Q: Here are the two sequences.

The target, acyl carrier protein from Pseudomonas viridiflava: MDAEANREELTQEIIELFVSIIGFTPREAVSAQTNFIKDFDIIDDDLTCFMMQVKWRYKLNPDPGWQKIETIDEVVNLVMGKR

The starting binder, a nanobody: DVQLVESGGGLVQPGGSLRLSCAYSGSIHANFAIDWYRQAPGKERELVAGILLMKRRRADSTNYADSVKGRFTISRDSAKNTVYLQMNSLKPEDTAVYYCNAELFGYGGSYDYWGQGTQVTVSS

Co-folded model of the target and the binder:
Amino acid sequence: MDAEANREELTQEIIELFVSIIGFTPREAVSAQTNFIKDFDIIDDDLTCFMMQVKWRYKLNPDPGWQKIETIDEVVNLVMGKR
Amino acid sequence: DVQLVESGGGLVQPGGSLRLSCAYSGSIHANFAIDWYRQAPGKERELVAGILLMKRRRADSTNYADSVKGRFTISRDSAKNTVYLQMNSLKPEDTAVYYCNAELFGYGGSYDYWGQGTQVTVSS
């Protein structure tokens, strides 16, 4: 295994969570390479809400690395580091 | 720098209630969350409840662990810079040290701060 298969499943979960929380991005427009700021101008409140739901969904402890996260793929890395 | 002080812990009978307080101080210039964690002897620390406090005032965003939903309520008093955890219908399995945590979300990411903890003991 399939670390790549596990990663892909997690990526799809996180994308679905993102689409659900943000509410205005079509599912097909979001991928692992999606940059929250550059692609959708998502800053401040919406990004904060998304990251908080990631924390609660995956039971993450606070992590200084959160300050460097701008893409879906980087969120996946953060969650994989927990697992 | 953010400083957190928990209070309100103690000994209570099963079915009883306690209210924990998390007083926060220092310069807060960003959105932030106050989360309560707990850790019982021999167990991993776990999330209990959290409240997201945003600079632009929206409805408070709150989260609860499944084990406490319907029994615990998180709230805030912005005038006192304090977040409360109201704990009702307490059970022996709620016995733990309770910690509050602040995560600040600002330009360039988030930072975290912890209080020293307050003991809650539910015993018959």

Where do they meet?

A: On a largely helical face of the target, with acidic D45 and D46, then T48, C49, M52, K55, W56, P62 and W66. All three CDR loops and some framework residues of the binder touch it. Numbering is sequential along each chain, without any antibody scheme. Every structure and outcome here is a computed prediction, not a lab measurement.

Q: Each round builds on the best design so far, the reference. Is L104->Y, in CDR3, harmful or helpful?

A: Helpful, by prediction, so it becomes the reference. The leucine has no lasting contact and the tyrosine only grazes target Q67, which explains little. The benefit may be indirect, since the binder's K55 gains a salt bridge to target D44.

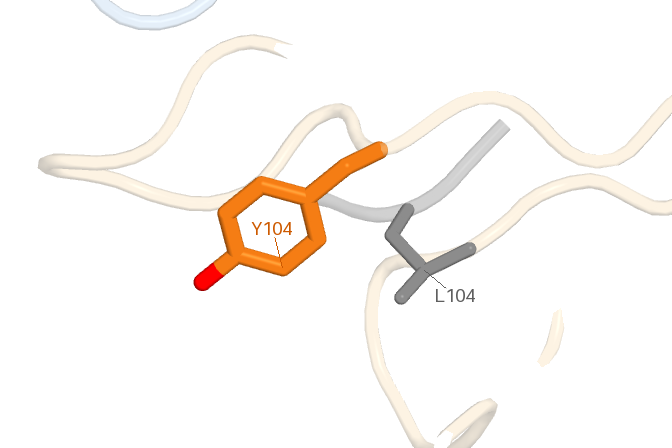
L104->Y, with the old side chain gray and the new one orange; target residues, blue in close-ups, are too distant to appear here. These views use one predicted model apiece and draw its polar contacts as dashes; some don't hold up in repeat predictions, and the text doesn't count them.

Q: What is the expected effect of S110->V, also in CDR3?

A: It is expected to diminish binding. Serine rests against target Q67, while valine lies on W66. That looks a reasonable pairing, but the binder's L52 and M54 lose some packing, which may outweigh it.

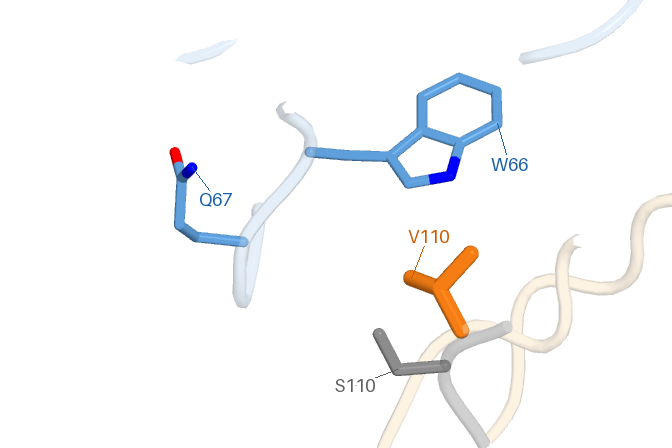
S110->V with target W66 and Q67.

Q: Does E103->F, in CDR3, raise, lower or preserve binding?

A: It is predicted to preserve it, and the reference stays. Glutamate forms a salt bridge with target K55 and hydrogen bonds to W66 and the D63 backbone. Phenylalanine instead packs against T48, M51 and W66 as the pose shifts, apparently an even trade of polar for nonpolar contacts.

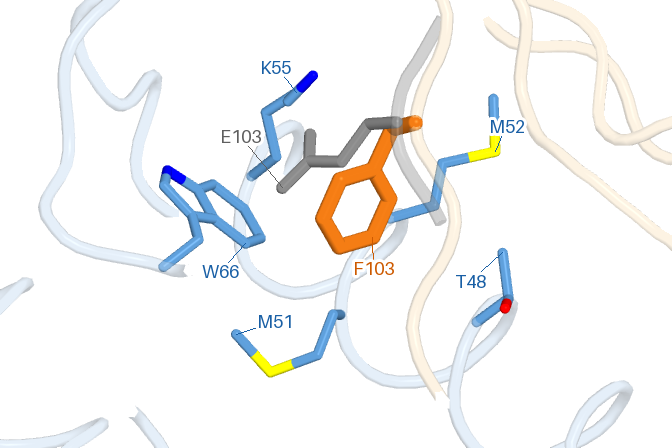
E103->F with target T48, M51, M52, K55 and W66.

Q: How should Y104->S with G109->A, both in CDR3, rank?

A: Below the reference in predicted binding. The light touch of Y104 and the backbone hydrogen bond of G109, both with target Q67, disappear, as does the salt bridge to target D44. Either substitution could be responsible.

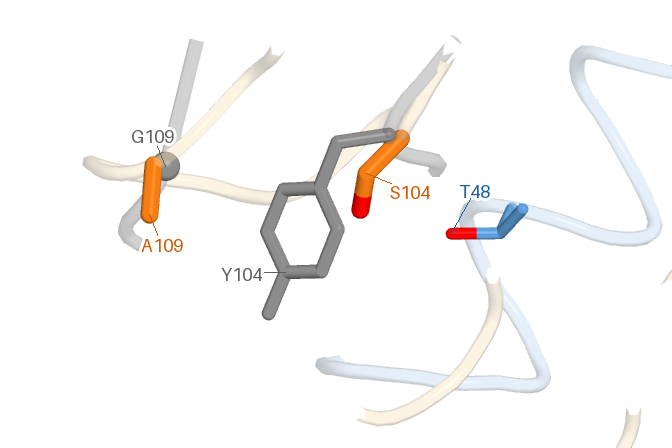
Y104->S and G109->A with target T48.

Q: Which binds more tightly, the reference or a variant with N31->G in CDR1, R57->K in CDR2, E103->F and S110->V?

A: The variant, in the prediction, and all four carry forward. Glycine loosens the packing of position 31 on target T48, and neither residue at 57 holds a contact. F103 gives up the glutamate's salt bridge to lie on target M51 and W66, while V110 covers both W66 and Q67. The pose shifts, bringing the binder's Y104 against target D44 and its N101 to target K55. Neither F103 nor V110 helps alone, so the gain seems to depend on the combination.

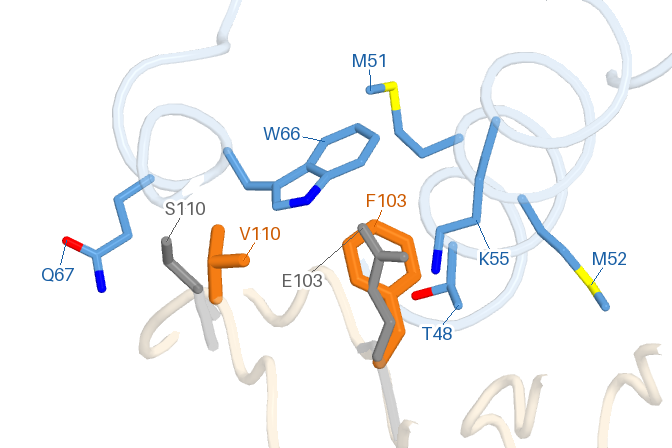
E103->F and S110->V with target T48, M51, M52, K55, W66 and Q67.

Q: Does N101->Q, in CDR3, help or harm the complex?

A: It is predicted to harm it. Both amides hydrogen bond to target K55, so the contacts leave this unexplained. The longer glutamine may simply fit less comfortably.

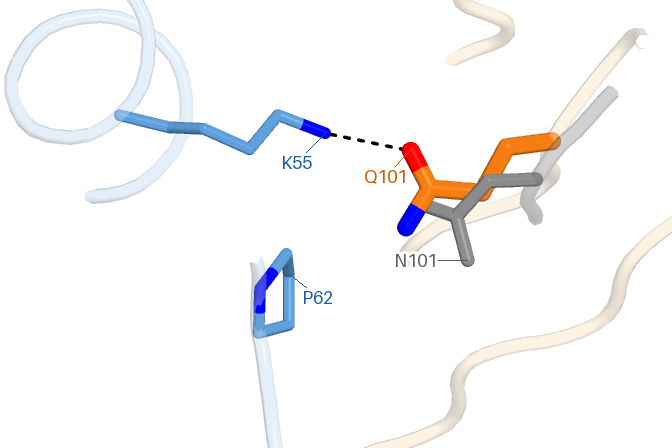
N101->Q with target K55 and P62.

Q: What should F105->N, in CDR3, do to binding?

A: It is expected to weaken it. The phenylalanine nestles among target L47, M51, W66 and I69. Asparagine keeps M51 and backbone bonding to T48 but loses the other three, probably being too small and polar for this hydrophobic pocket.

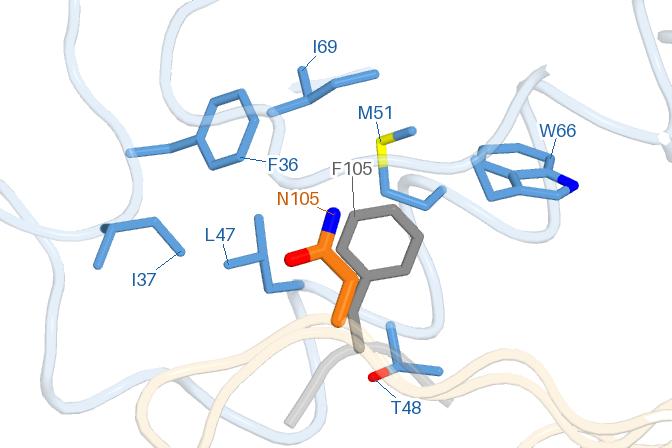
F105->N with target F36, I37, L47, T48, M51, W66 and I69.

Q: Does binding rise, fall or hold with L52->Y, in CDR2?

A: It holds in the model, and the reference is unchanged. Leucine touches target C49 and M52. Tyrosine keeps C49, swaps M52 for D45 and T48, and hydrogen bonds to the D45 backbone. The binder's framework loses its packing on target P62, perhaps cancelling any gain.

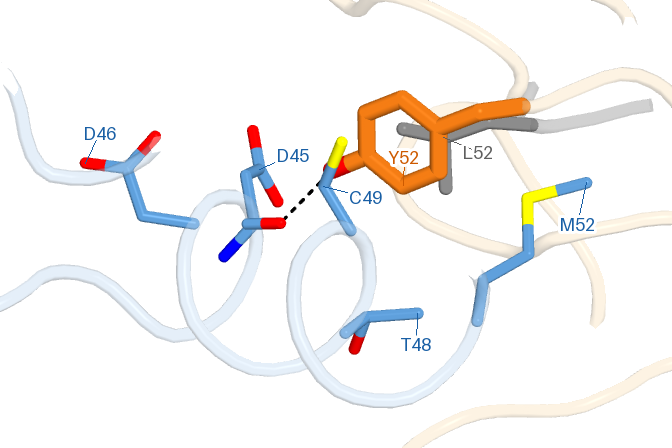
L52->Y with target D45, D46, T48, C49 and M52.

Q: Where does Y104->E rank?

A: Below the reference, as computed. In this pose the tyrosine lies against target D44 and T48 and hydrogen bonds to D45. Glutamate merely brushes T48, plausibly because it lacks the ring and is repelled by the two aspartates.

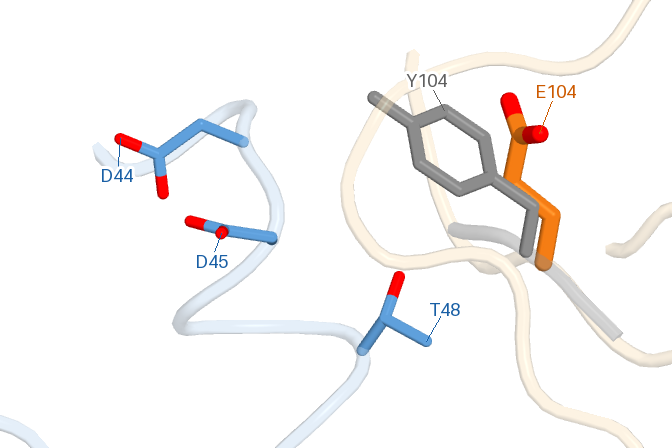
Y104->E with target D44, D45 and T48.

Q: Between G106->D, in CDR3, and the reference, which binds more tightly?

A: The reference is predicted to. Glycine only skims target D44, whereas aspartate puts a negative charge beside it. The binder's Y104 and Y107 both lose contacts with D44, consistent with repulsion disturbing the loop.

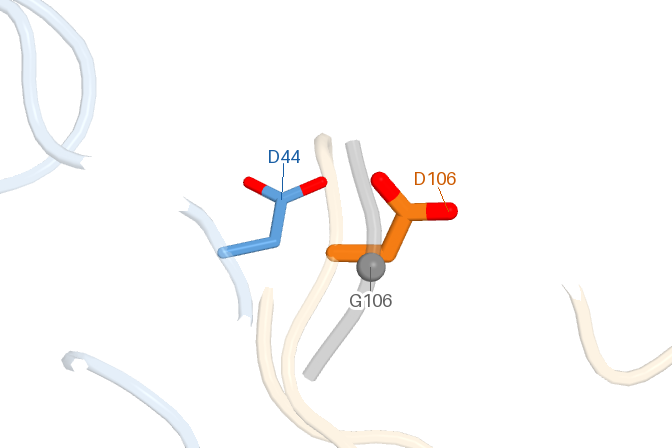
G106->D with target D44.

Q: Is D35->K, in CDR1, together with F103->I helpful or harmful?

A: Very harmful, by prediction. In the reference, D35 pairs with target K55 and hydrogen bonds to W56, and F103 packs on M51 and W66. The variant has no reliable pose, so its contacts are unknown. Lysine facing lysine and the missing ring are both plausible causes.

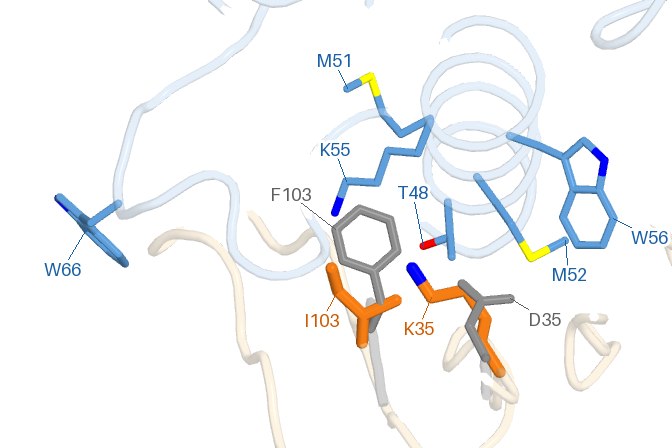
D35->K and F103->I with target T48, M51, M52, K55, W56 and W66.

Q: What effect is expected from I51->Y, in CDR2?

A: A large loss of binding. Isoleucine is only just in touch with target M52, and tyrosine finds no stable partner. Yet the binder's D35 loses its bond to target W56, and its F103 leaves M51. The bulky ring may upset the nanobody's own packing.

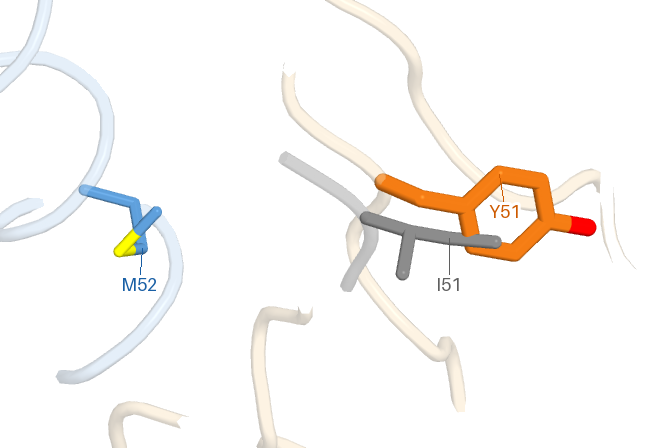
I51->Y with target M52.

Q: Does A33->E, in CDR1, with N101->D raise, lower or preserve binding?

A: The pair lowers predicted binding sharply. E33 keeps the alanine's packing on target M52 and adds bonds to K55 and W56. However, D101 loses the asparagine's bond to target K55, and the binder's D35 loses W56. Three acids may crowd one lysine, though the two substitutions cannot be separated.

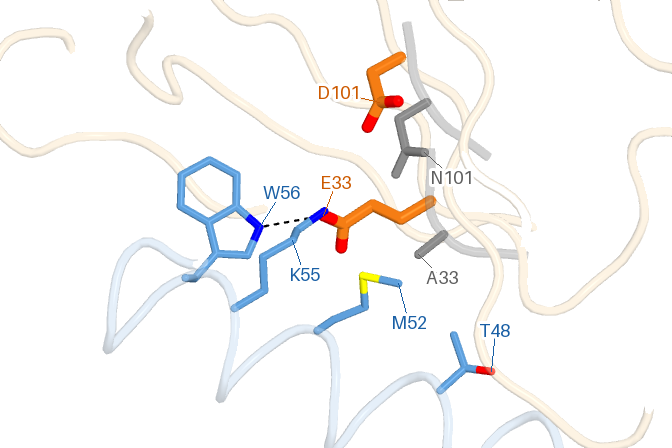
A33->E and N101->D with target T48, M52, K55 and W56.

Q: How does L52->V with K55->R, both in CDR2, rank?

A: Above the reference in predicted binding, and it takes over. The smaller valine keeps target C49 and releases M52, which the binder's N63 picks up. The binder's lysine only grazes target D45, while arginine forms salt bridges with both D44 and D45, and nearby R58 pairs with D46. Better charge matching is a likely reason, although neither substitution appears alone.

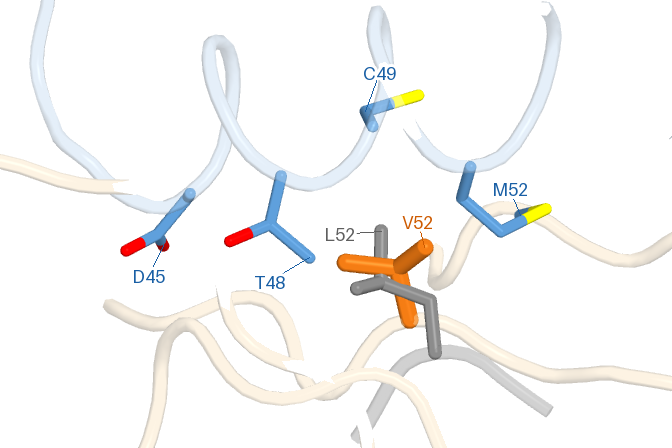
L52->V with target D45, T48, C49 and M52.

Q: Which is tighter, the reference or a variant with H29->N in CDR1, R58->I in CDR2, F103->Y and Y104->A?

A: The reference, by a wide predicted margin. Position 29 has no regular contact either way. I58 loses the salt bridge to target D46, Y103 makes only glancing contacts where phenylalanine packs broadly, and A104 loses target D44. The binder's R55 also loses both salt bridges. No single substitution can take the blame.

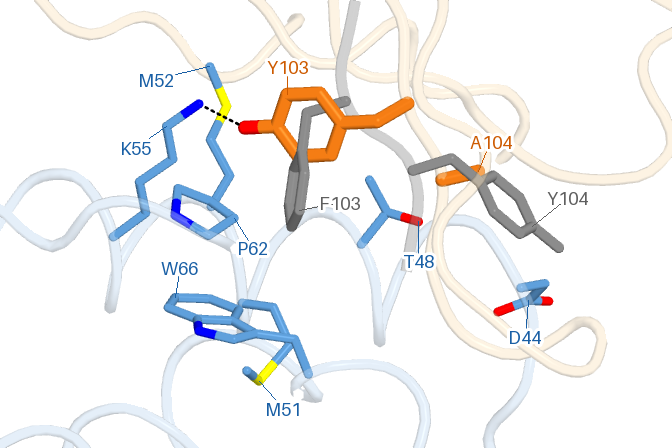
F103->Y and Y104->A with target D44, T48, M51, M52, K55, P62 and W66.

Q: Is F103->L on its own harmful or helpful?

A: Strongly harmful in the model. Phenylalanine now spans target T48, M51, M52, P62 and W66, and leucine reaches only M52 and W66. A smaller hydrophobic side chain apparently cannot cover this surface.

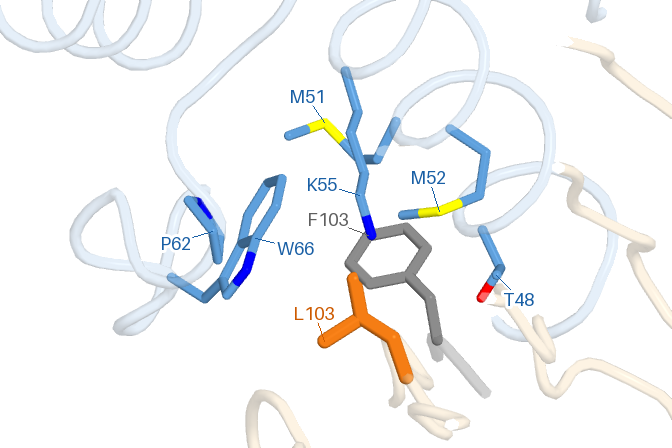
F103->L with target T48, M51, M52, K55, P62 and W66.

Q: What is expected of V52->I, K57->R and R58->Y in CDR2, combined with V110->S?

A: Much weaker binding. I52 adds target M52 to C49, and position 57 still has no partner. Y58 trades the salt bridge with target D46 for packing on C49, while S110 replaces some packing with hydrogen bonds to the W66 and Q67 backbone. The binder's N63 also loses target M52 and Q53. The lost charge pair may matter, but it is not isolated.

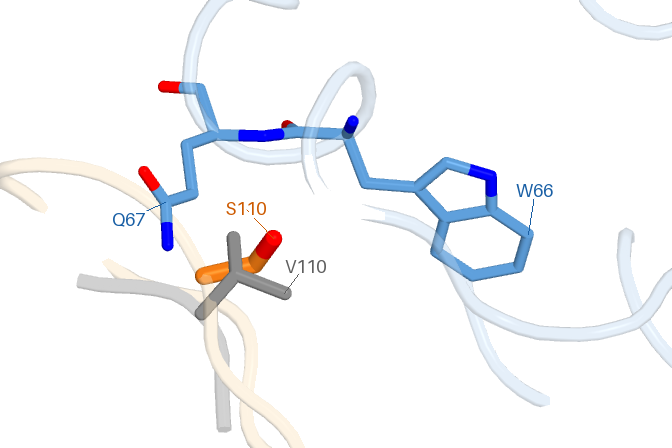
V110->S with target W66 and Q67.

Q: Does F103->D raise, lower or preserve binding?

A: It is predicted to lower it greatly. Aspartate gains a salt bridge to target K55 but abandons all the ring's packing. Glutamate matches phenylalanine in the earlier design, so the loss may reflect aspartate's shorter reach, or an interface that has since settled around the ring.

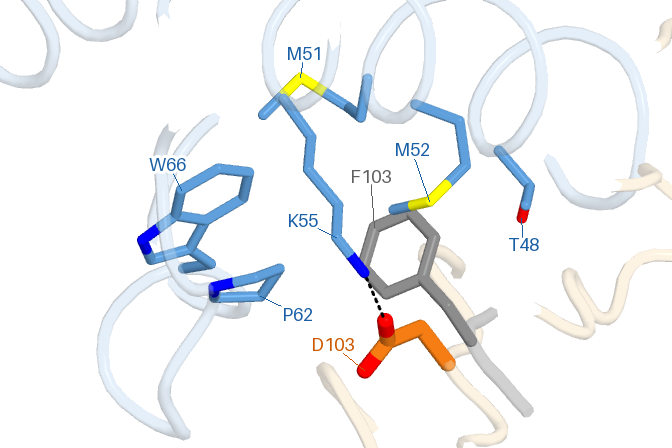
F103->D with target T48, M51, M52, K55, P62 and W66.

Q: Which design is best overall?

A: The one carrying N31->G, L52->V, K55->R, R57->K, E103->F, L104->Y and S110->V. Its predicted binding is far better than the start's, and its interface is modelled with confidence.

Its sequence: DVQLVESGGGLVQPGGSLRLSCAYSGSIHAGFAIDWYRQAPGKERELVAGIVLMRRKRADSTNYADSVKGRFTISRDSAKNTVYLQMNSLKPEDTAVYYCNAFYFGYGGVYDYWGQGTQVTVSS

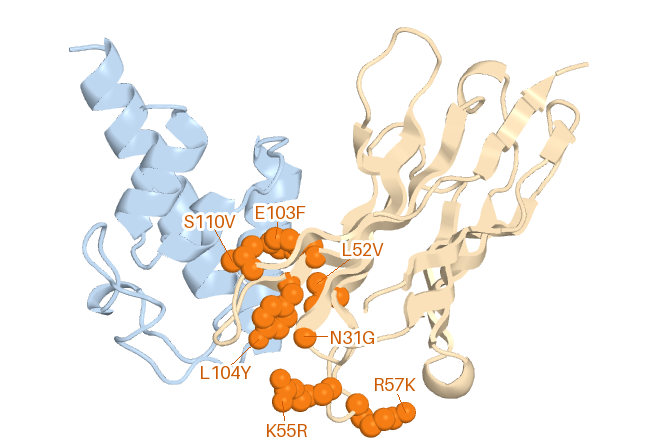
The final complex, with the target pale blue, the binder pale orange and the side chains that differ from the start as orange spheres.

Q: What does this target want from a binder?

A: The predictions favor aromatic rings in CDR3. F103 covers the surface around target M51, M52 and W66, F105 fills the pocket by L47 and I69, and Y104 lies against D44. Beside them, Y107 packs on target I37 and I42, and V110 on W66 and Q67, though that valine appears to need the right surroundings.

They also favor matched charges: binder R55 and R58 facing target D44 to D46, and binder D35 and N101 meeting target K55. Binder position 52 has some latitude in size.

They disfavor acids at binder positions 104 and 106, near the target's aspartates, and smaller side chains at 103 or 105 in this pose. Extra bulk at 51 or 101 also fares poorly, as do the combinations that remove D35 or R58 or add acids around target K55.